# Substitutions in a minibinder against an acyl carrier protein

The target is an acyl carrier protein from Actinomycetes.

Target sequence: MAVEVSADQVRDAVKAYLGRFLDDMDGMEDVDLISGGLLDSLVAVQLIDFIQNRFGVTVDDEDLEIANFDSVNRVVAFVERKRGRA

Starting binder: MSRVERRARALARMFRGVPGIDVVPAIFRVGDEPIAVVADVEGDSIDVYLYPFSEGNEEEIIKKLSKKSPKLAEEFAKFLESSDFRVIDLNIQ

A model of the two together, with the target as the first chain:
């Protein structure tokens, strides 16, 4: 039986990655990362690159919208959408 | 325009209107060549400046940016001094 990466596993990986730049991600899954001033453009761009490489999803020009990446849960939803809708 | 310029403009457009972000610097990998991207997102249009990047030409790039705007040079210099910056590949190949 094949094991698929769950939304919870995606969330945990994103939180672990962001933990390199932020002190504490517990309970911050819906906090606005970019528009809320927690990430500068450097880290935000690198987050997008991480998502592509870690989860094997393609971020097209049309996907480059702050709404897709502005919180942990928005990133999870984006990854699930790219996997599920093709 | 080139694929790298088109992609850089799309990425920069994402940050237009975000408080505190007027300049978006990055280093993209295009094949085996790193390209410095500096985007000015403050105005009605997005201005994108592209330079071949190496350890040997950082000051040259800063000098060229300074002739366009001191803010561009300042933001690129701060980006290079950050311990967090990486050469990224947003599928620009």
């Amino acid at each position: 039986m094949a094991v698929e990466v769950s939304a919870d596993q995606v969330r945990d990986a994103v939180k672990a990655y962001l933990g390199r730049f932020l002190d504490d991600m517990d309970g911050m899954e819906d906090v606005d990362l970019i528009s809320g001033g927690l990430l500068d453009s450097l880290v935000a761009v690198q987050l997008i690159d991480f998502i592509q490489n870690r989860f094997g999803v393609t971020v097209d020009d049309e996907d480059l919208e702050i709404a897709n990446f502005d919180s942990v849960n928005r990133v999870v939803a984006f990854v699930e959408r790219k996997r599920g809708r093709a | 325009m080139s694929r790298v310029e088109r992609r850089a403009r799309a990425l920069a457009r994402m940050f237009r209107g975000v408080p505190g972000i007027d300049v978006v610097p990055a280093i993209f990998r295009v094949g085996d060549e790193p390209i410095a991207v500096v985007a000015d997102v403050e105005g009605d249009s997005i201005d994108v400046y592209l330079y071949p990047f190496s350890e040997g030409n950082e000051e040259e790039i800063i000098k060229k940016l300074s002739k366009k705007s001191p803010k561009l040079a300042e933001e690129f210099a701060k980006f290079l001094e950050s311990s967090d910056f990486r050469v990224i590949d947003l599928n620009i190949q």

All structures and binding effects described here are predicted by computer, not measured in a laboratory.

## I46P and F79M

Binder I46 lies in a loop with no steady target contact, while F79, in helix 3, rests on target L42. The mutant ranks about level with the starting design, which remains the incumbent. M79 still meets L42 and P46 makes no steady contact, suggesting that position 79 can do without an aromatic ring.

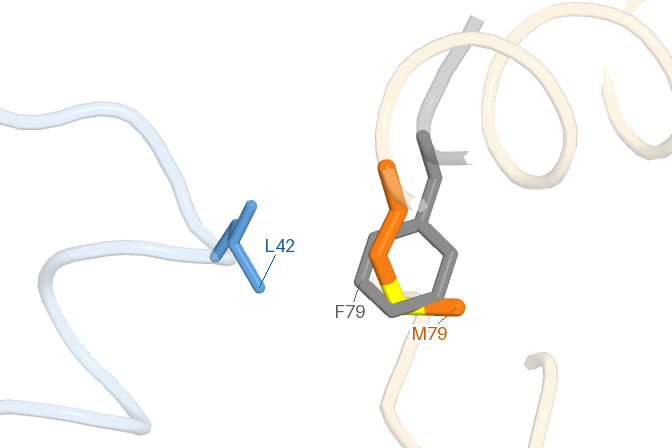
F79M beside target L42, with the old side chain in gray, the new one in orange and the target in blue. In every panel, a dashed line is a polar contact in that particular model; some don't hold up in repeat predictions, and the text doesn't count them.

## F15Q and F85P

Binder F15, in helix 1, sits among target I34, S41, A44 and V45, and loop residue F85 touches target L42. This pair is computed to be strongly unfavorable. Q15 keeps only S41, P85 loses its contact, and binder D84 and R86 lose their backbone hydrogen bonds to target Q46. A polar amide probably suits this largely nonpolar patch poorly, but proline may also distort the loop.

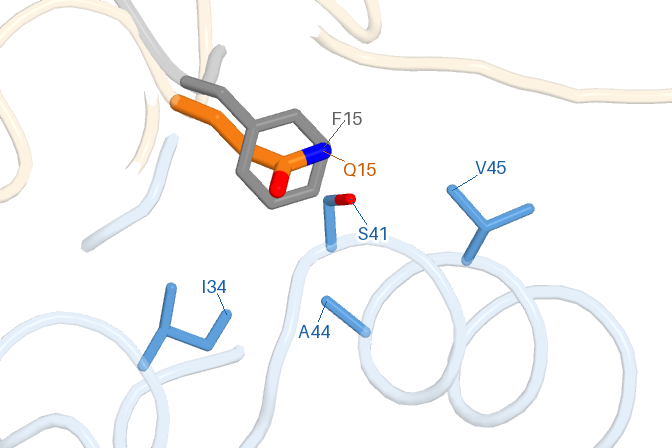
F15Q with target I34, S41, A44 and V45.

## A26V and D89R

Binder A26, in strand 1, has no steady contact, and the loop backbone at D89 hydrogen-bonds to target D49. The prediction hardly moves. V26 only grazes target V45, and R89 brushes target D49 and Q52 without the hydrogen bond, which therefore appears dispensable.

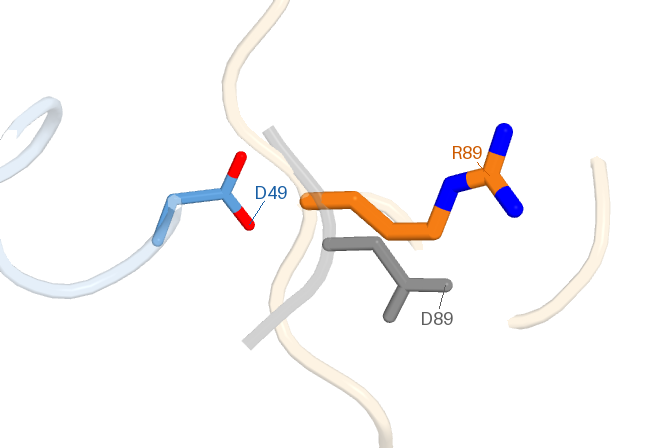
D89R beside target D49.

## V23I and L90F

In strand 1, binder V23 just reaches target S41, while loop residue L90 lies against target I48 and D49. The mutant ranks about the same as the incumbent. I23 remains marginal and F90 finds no steady partner, so the leucine's contacts seem to contribute little.

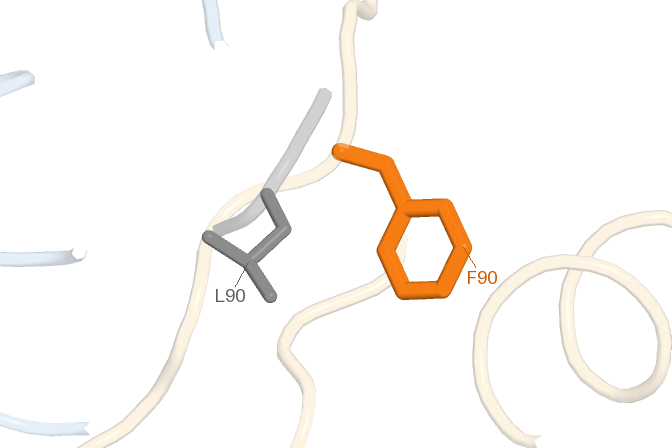
L90F, with the old binder laid onto the new pose and no target residue near enough to draw.

## L11Y and K78R

Binder L11 projects from helix 1 onto target V45 and L64, whereas K78, in helix 3, makes no steady contact. The mutant is a better predicted binder and becomes the incumbent, carrying both substitutions forward. Y11 keeps the leucine's partners and adds target I48, although a few contacts lapse elsewhere, including binder M14 with target F69. Since R78 also lacks a steady contact, the likelier source of the gain is the ring covering more nonpolar surface, though neither substitution is tested alone.

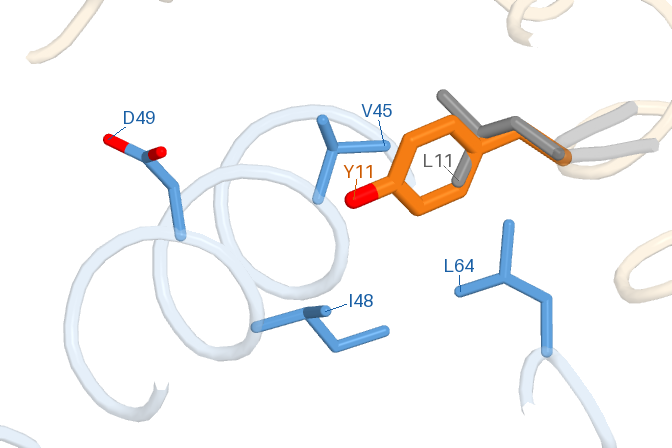
L11Y with target V45, I48, D49 and L64.

## F15Q and F85K

Glutamine again replaces binder F15 at target I34, S41, A44 and V45, while lysine replaces F85 at target L42. By the model, this mutant is far less likely to bind. It cannot be placed reliably on the target, so its contacts are unknown. The recurrence of F15Q in a large loss casts suspicion on polarity at position 15, although position 85 changes both times.

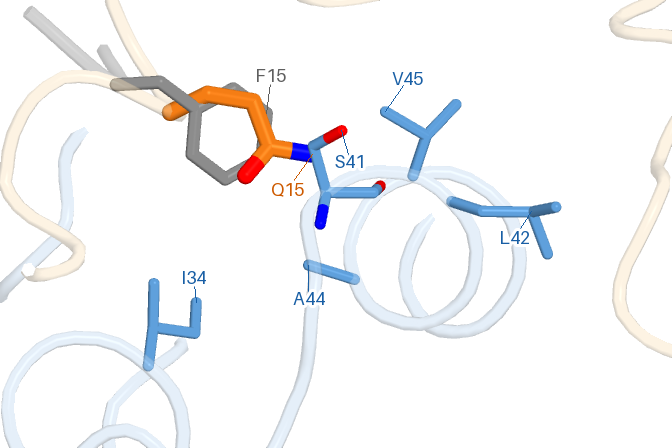
F15Q laid onto the earlier design's pose, with target I34, S41, L42, A44 and V45.

## D84H and R86Y

Both binder loop residues hydrogen-bond to target Q46 through their backbones. D84 also touches target F21, and R86 sits near the like charge of target R20. The pair is computed to be roughly neutral. Both backbone bonds survive, as they need no particular side chain, and Y86 removes the charge pairing and adds a hydrogen bond to target D49. The contacts do not explain why this brings no gain.

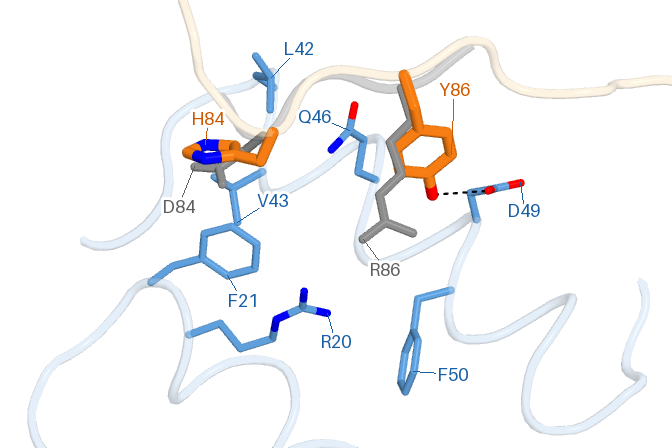
R86Y and D84H with target residues including R20, F21, Q46 and D49.

## F15Y and V18F

Binder F15 covers target I34, S41, A44 and V45, and nearby loop residue V18 touches target I34 and I66. The mutant comes out far behind in the prediction. Y15 loses V45, F18 trades I34 for target S35, and binder I21 loses target S41. The added hydroxyl may be hard to bury, or the two larger side chains may crowd this corner.

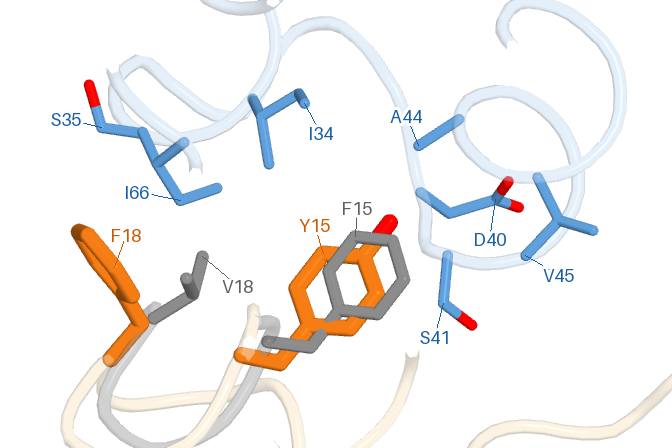
F15Y and V18F with target residues including I34, S35, S41, V45 and I66.

## F85I and I92F

Among the binder's loop residues, F85 leans on target L42 and I92 skims target Q52. The ranking is essentially unchanged. I85 only brushes target L42 and Q46, and F92 has no steady contact, which suggests that the ring at position 85 is expendable.

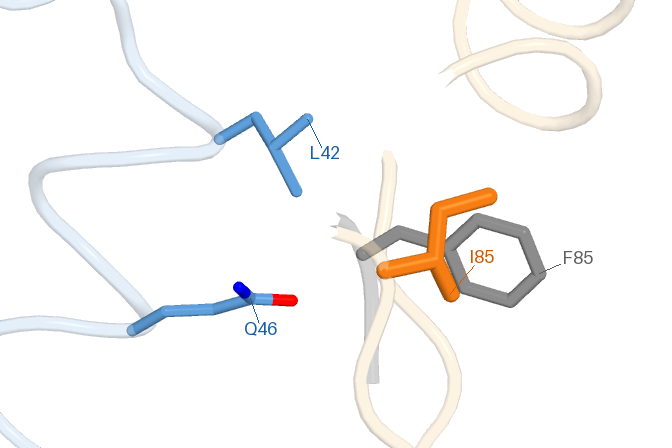
F85I with target L42 and Q46.

## M14N and D89E

Binder M14 reaches from helix 1 to target I48, L64, E65 and I66, while D89 now only grazes target D49. The result is a much poorer predicted binder, with no dependable bound arrangement. Asparagine is shorter and more polar than methionine and probably cannot fill this mostly hydrophobic site. The earlier tolerance of D89R points toward M14N as the cause, without proving it.

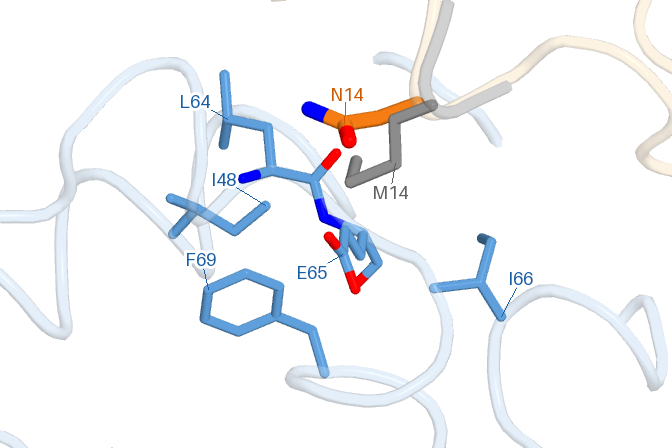
M14N laid onto the earlier design's pose, with target I48, L64, E65, I66 and F69.

## V18T and V24Y

Binder V18 contacts target I34 and I66, and V24, in strand 1, meets target S41. Mutant and incumbent come out about even. T18 keeps only I34, Y24 stays on S41, and binder F28 picks up target V45. Threonine's resemblance to valine in shape may explain why it is tolerated.

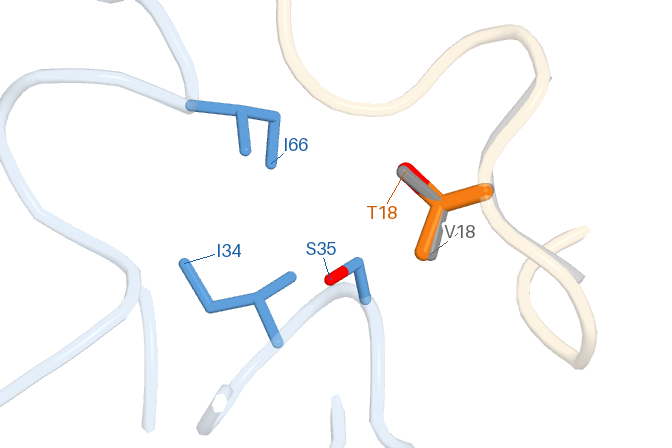
V18T with target I34, S35 and I66.

## R6F and A10V

In helix 1, binder R6 lightly touches target D61, and A10 sits against the same residue. This mutant ranks worse. F6 now lies on D61, and V10 reaches both D61 and target L64, while binder V18 loses target I66. Added contact need not help: nonpolar bulk beside a carboxylate may displace water without supplying a polar partner.

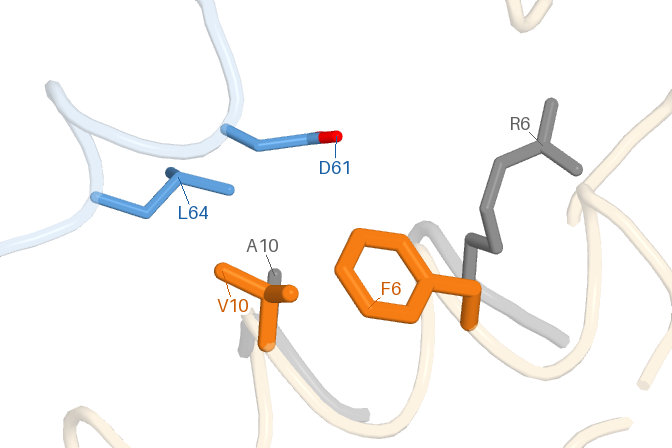
A10V and R6F with target D61 and L64.

## A10L and F79Y

Binder A10, against target D61, grows to leucine, and F79, on target L42, gains a hydroxyl. The combination is computed to be highly unfavorable. L10 adds target L64, Y79 stays on L42, and binder V18 again loses target I66. Together with A10V, this suggests that bulk at position 10 disturbs the seating of helix 1, although the partner substitutions may share the blame.

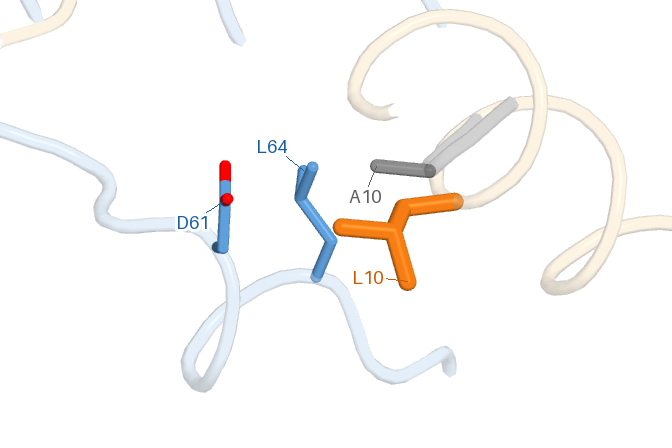
A10L with target D61 and L64.

## F15L and F85M

Leucine replaces binder F15 at target I34, S41, A44 and V45, and methionine replaces F85 at target L42. The mutant comes out ahead in the prediction, and both substitutions pass into the new incumbent. L15 retains only S41, and M85 merely skims target L42 and Q46, so the contacts do not explain the gain. One reading that fits glutamine, tyrosine and leucine alike is that position 15 prefers a wholly nonpolar side chain of moderate size. M85 may also contribute.

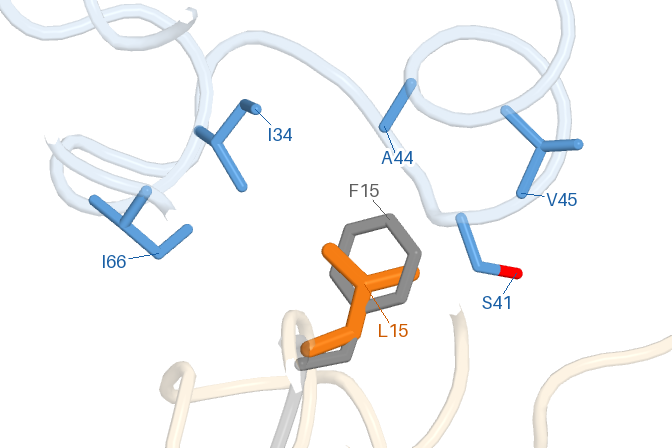
F15L with target I34, S41, A44, V45 and I66.

## R7K and I21V

Binder R7, in helix 1, forms a salt bridge with target D61, hydrogen-bonds to the backbone of target V59 and lies against target L64. Binder loop residue I21 touches target S41. The model finds this mutant less likely to bind. K7 preserves both polar interactions but loses L64, and V21 scarcely reaches S41. Even conservative substitutions can cost packing, and either loss could account for the decline.

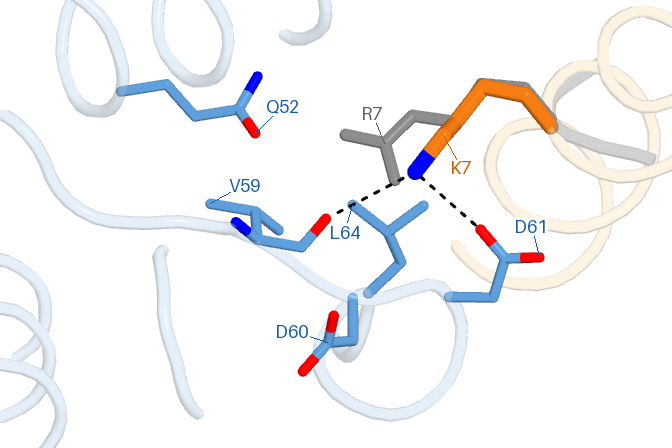
R7K with target Q52, V59, D60, D61 and L64.

## I88E and Q93L

In the binder's terminal loop, I88 rests on target D49 and Q93 grazes target Q52. The mutant ranks far worse. Neither new residue holds a steady contact, and binder R86 loses its backbone hydrogen bond to target Q46. Repulsion between E88 and the acidic D49 plausibly pushes the loop away.

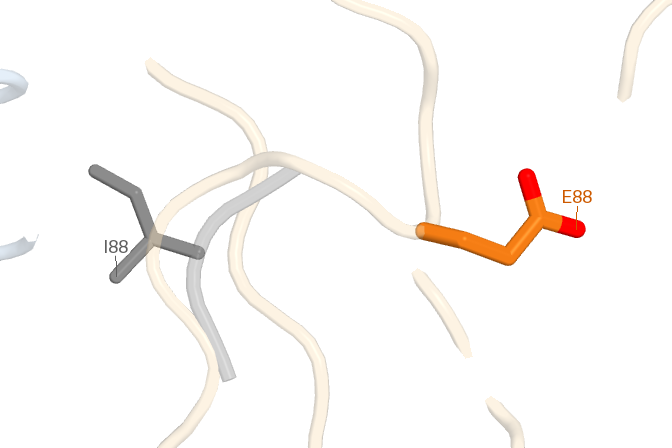
I88E, with the old binder laid onto the new pose and no target residue near enough to draw.

## R7A and M14I

Binder R7 engages target V59, D61 and L64, while M14 lies among target I48, L64, E65 and I66. This is a far poorer predicted binder, and the model settles on no trustworthy placement for it. Alanine cannot form arginine's salt bridge, and branched isoleucine may not fit where flexible methionine does, but the two effects cannot be separated.

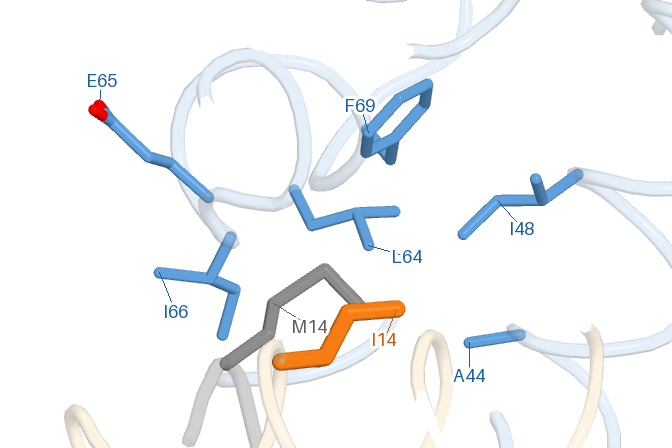
M14I with target A44, I48, L64, E65, I66 and F69.

## The design with L11Y, F15L, K78R and F85M

The best design carries these four substitutions. It ranks far better than the start, and its interface is predicted with confidence.

Final binder: MSRVERRARAYARMLRGVPGIDVVPAIFRVGDEPIAVVADVEGDSIDVYLYPFSEGNEEEIIKKLSKKSPKLAEEFARFLESSDMRVIDLNIQ

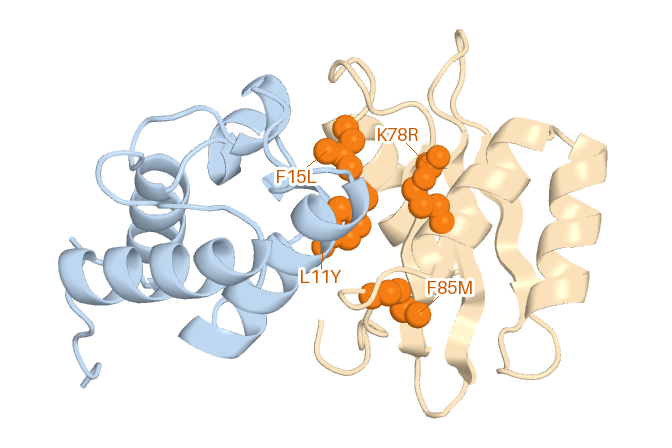
The final complex, with the target in pale blue, the binder in pale orange and the side chains that differ from the start as orange spheres.

## What this target wants from a binder

The predictions favor a binder whose helix 1 covers the nonpolar surface around target V45, I48, L64 and I66, with tyrosine at position 11 and methionine at 14. On the same helix they favor arginine at 7 to pair with target D61, a small alanine at 10 and a nonpolar leucine at 15. Around this core, binder V18 meets target I34, binder I21 and V24 meet target S41, and binder F79 covers target L42. The terminal loop holds target Q46 through its backbone at positions 84 and 86 and sets an uncharged I88 against target D49.

Side chains at binder positions 24, 84, 86, 90 and 92 appear more forgiving. The predictions disfavor polar groups at 15, shorter side chains at 7 and 14, bulk at 10 and negative charge at 88. Because every mutant combines two substitutions, each of these preferences remains an inference.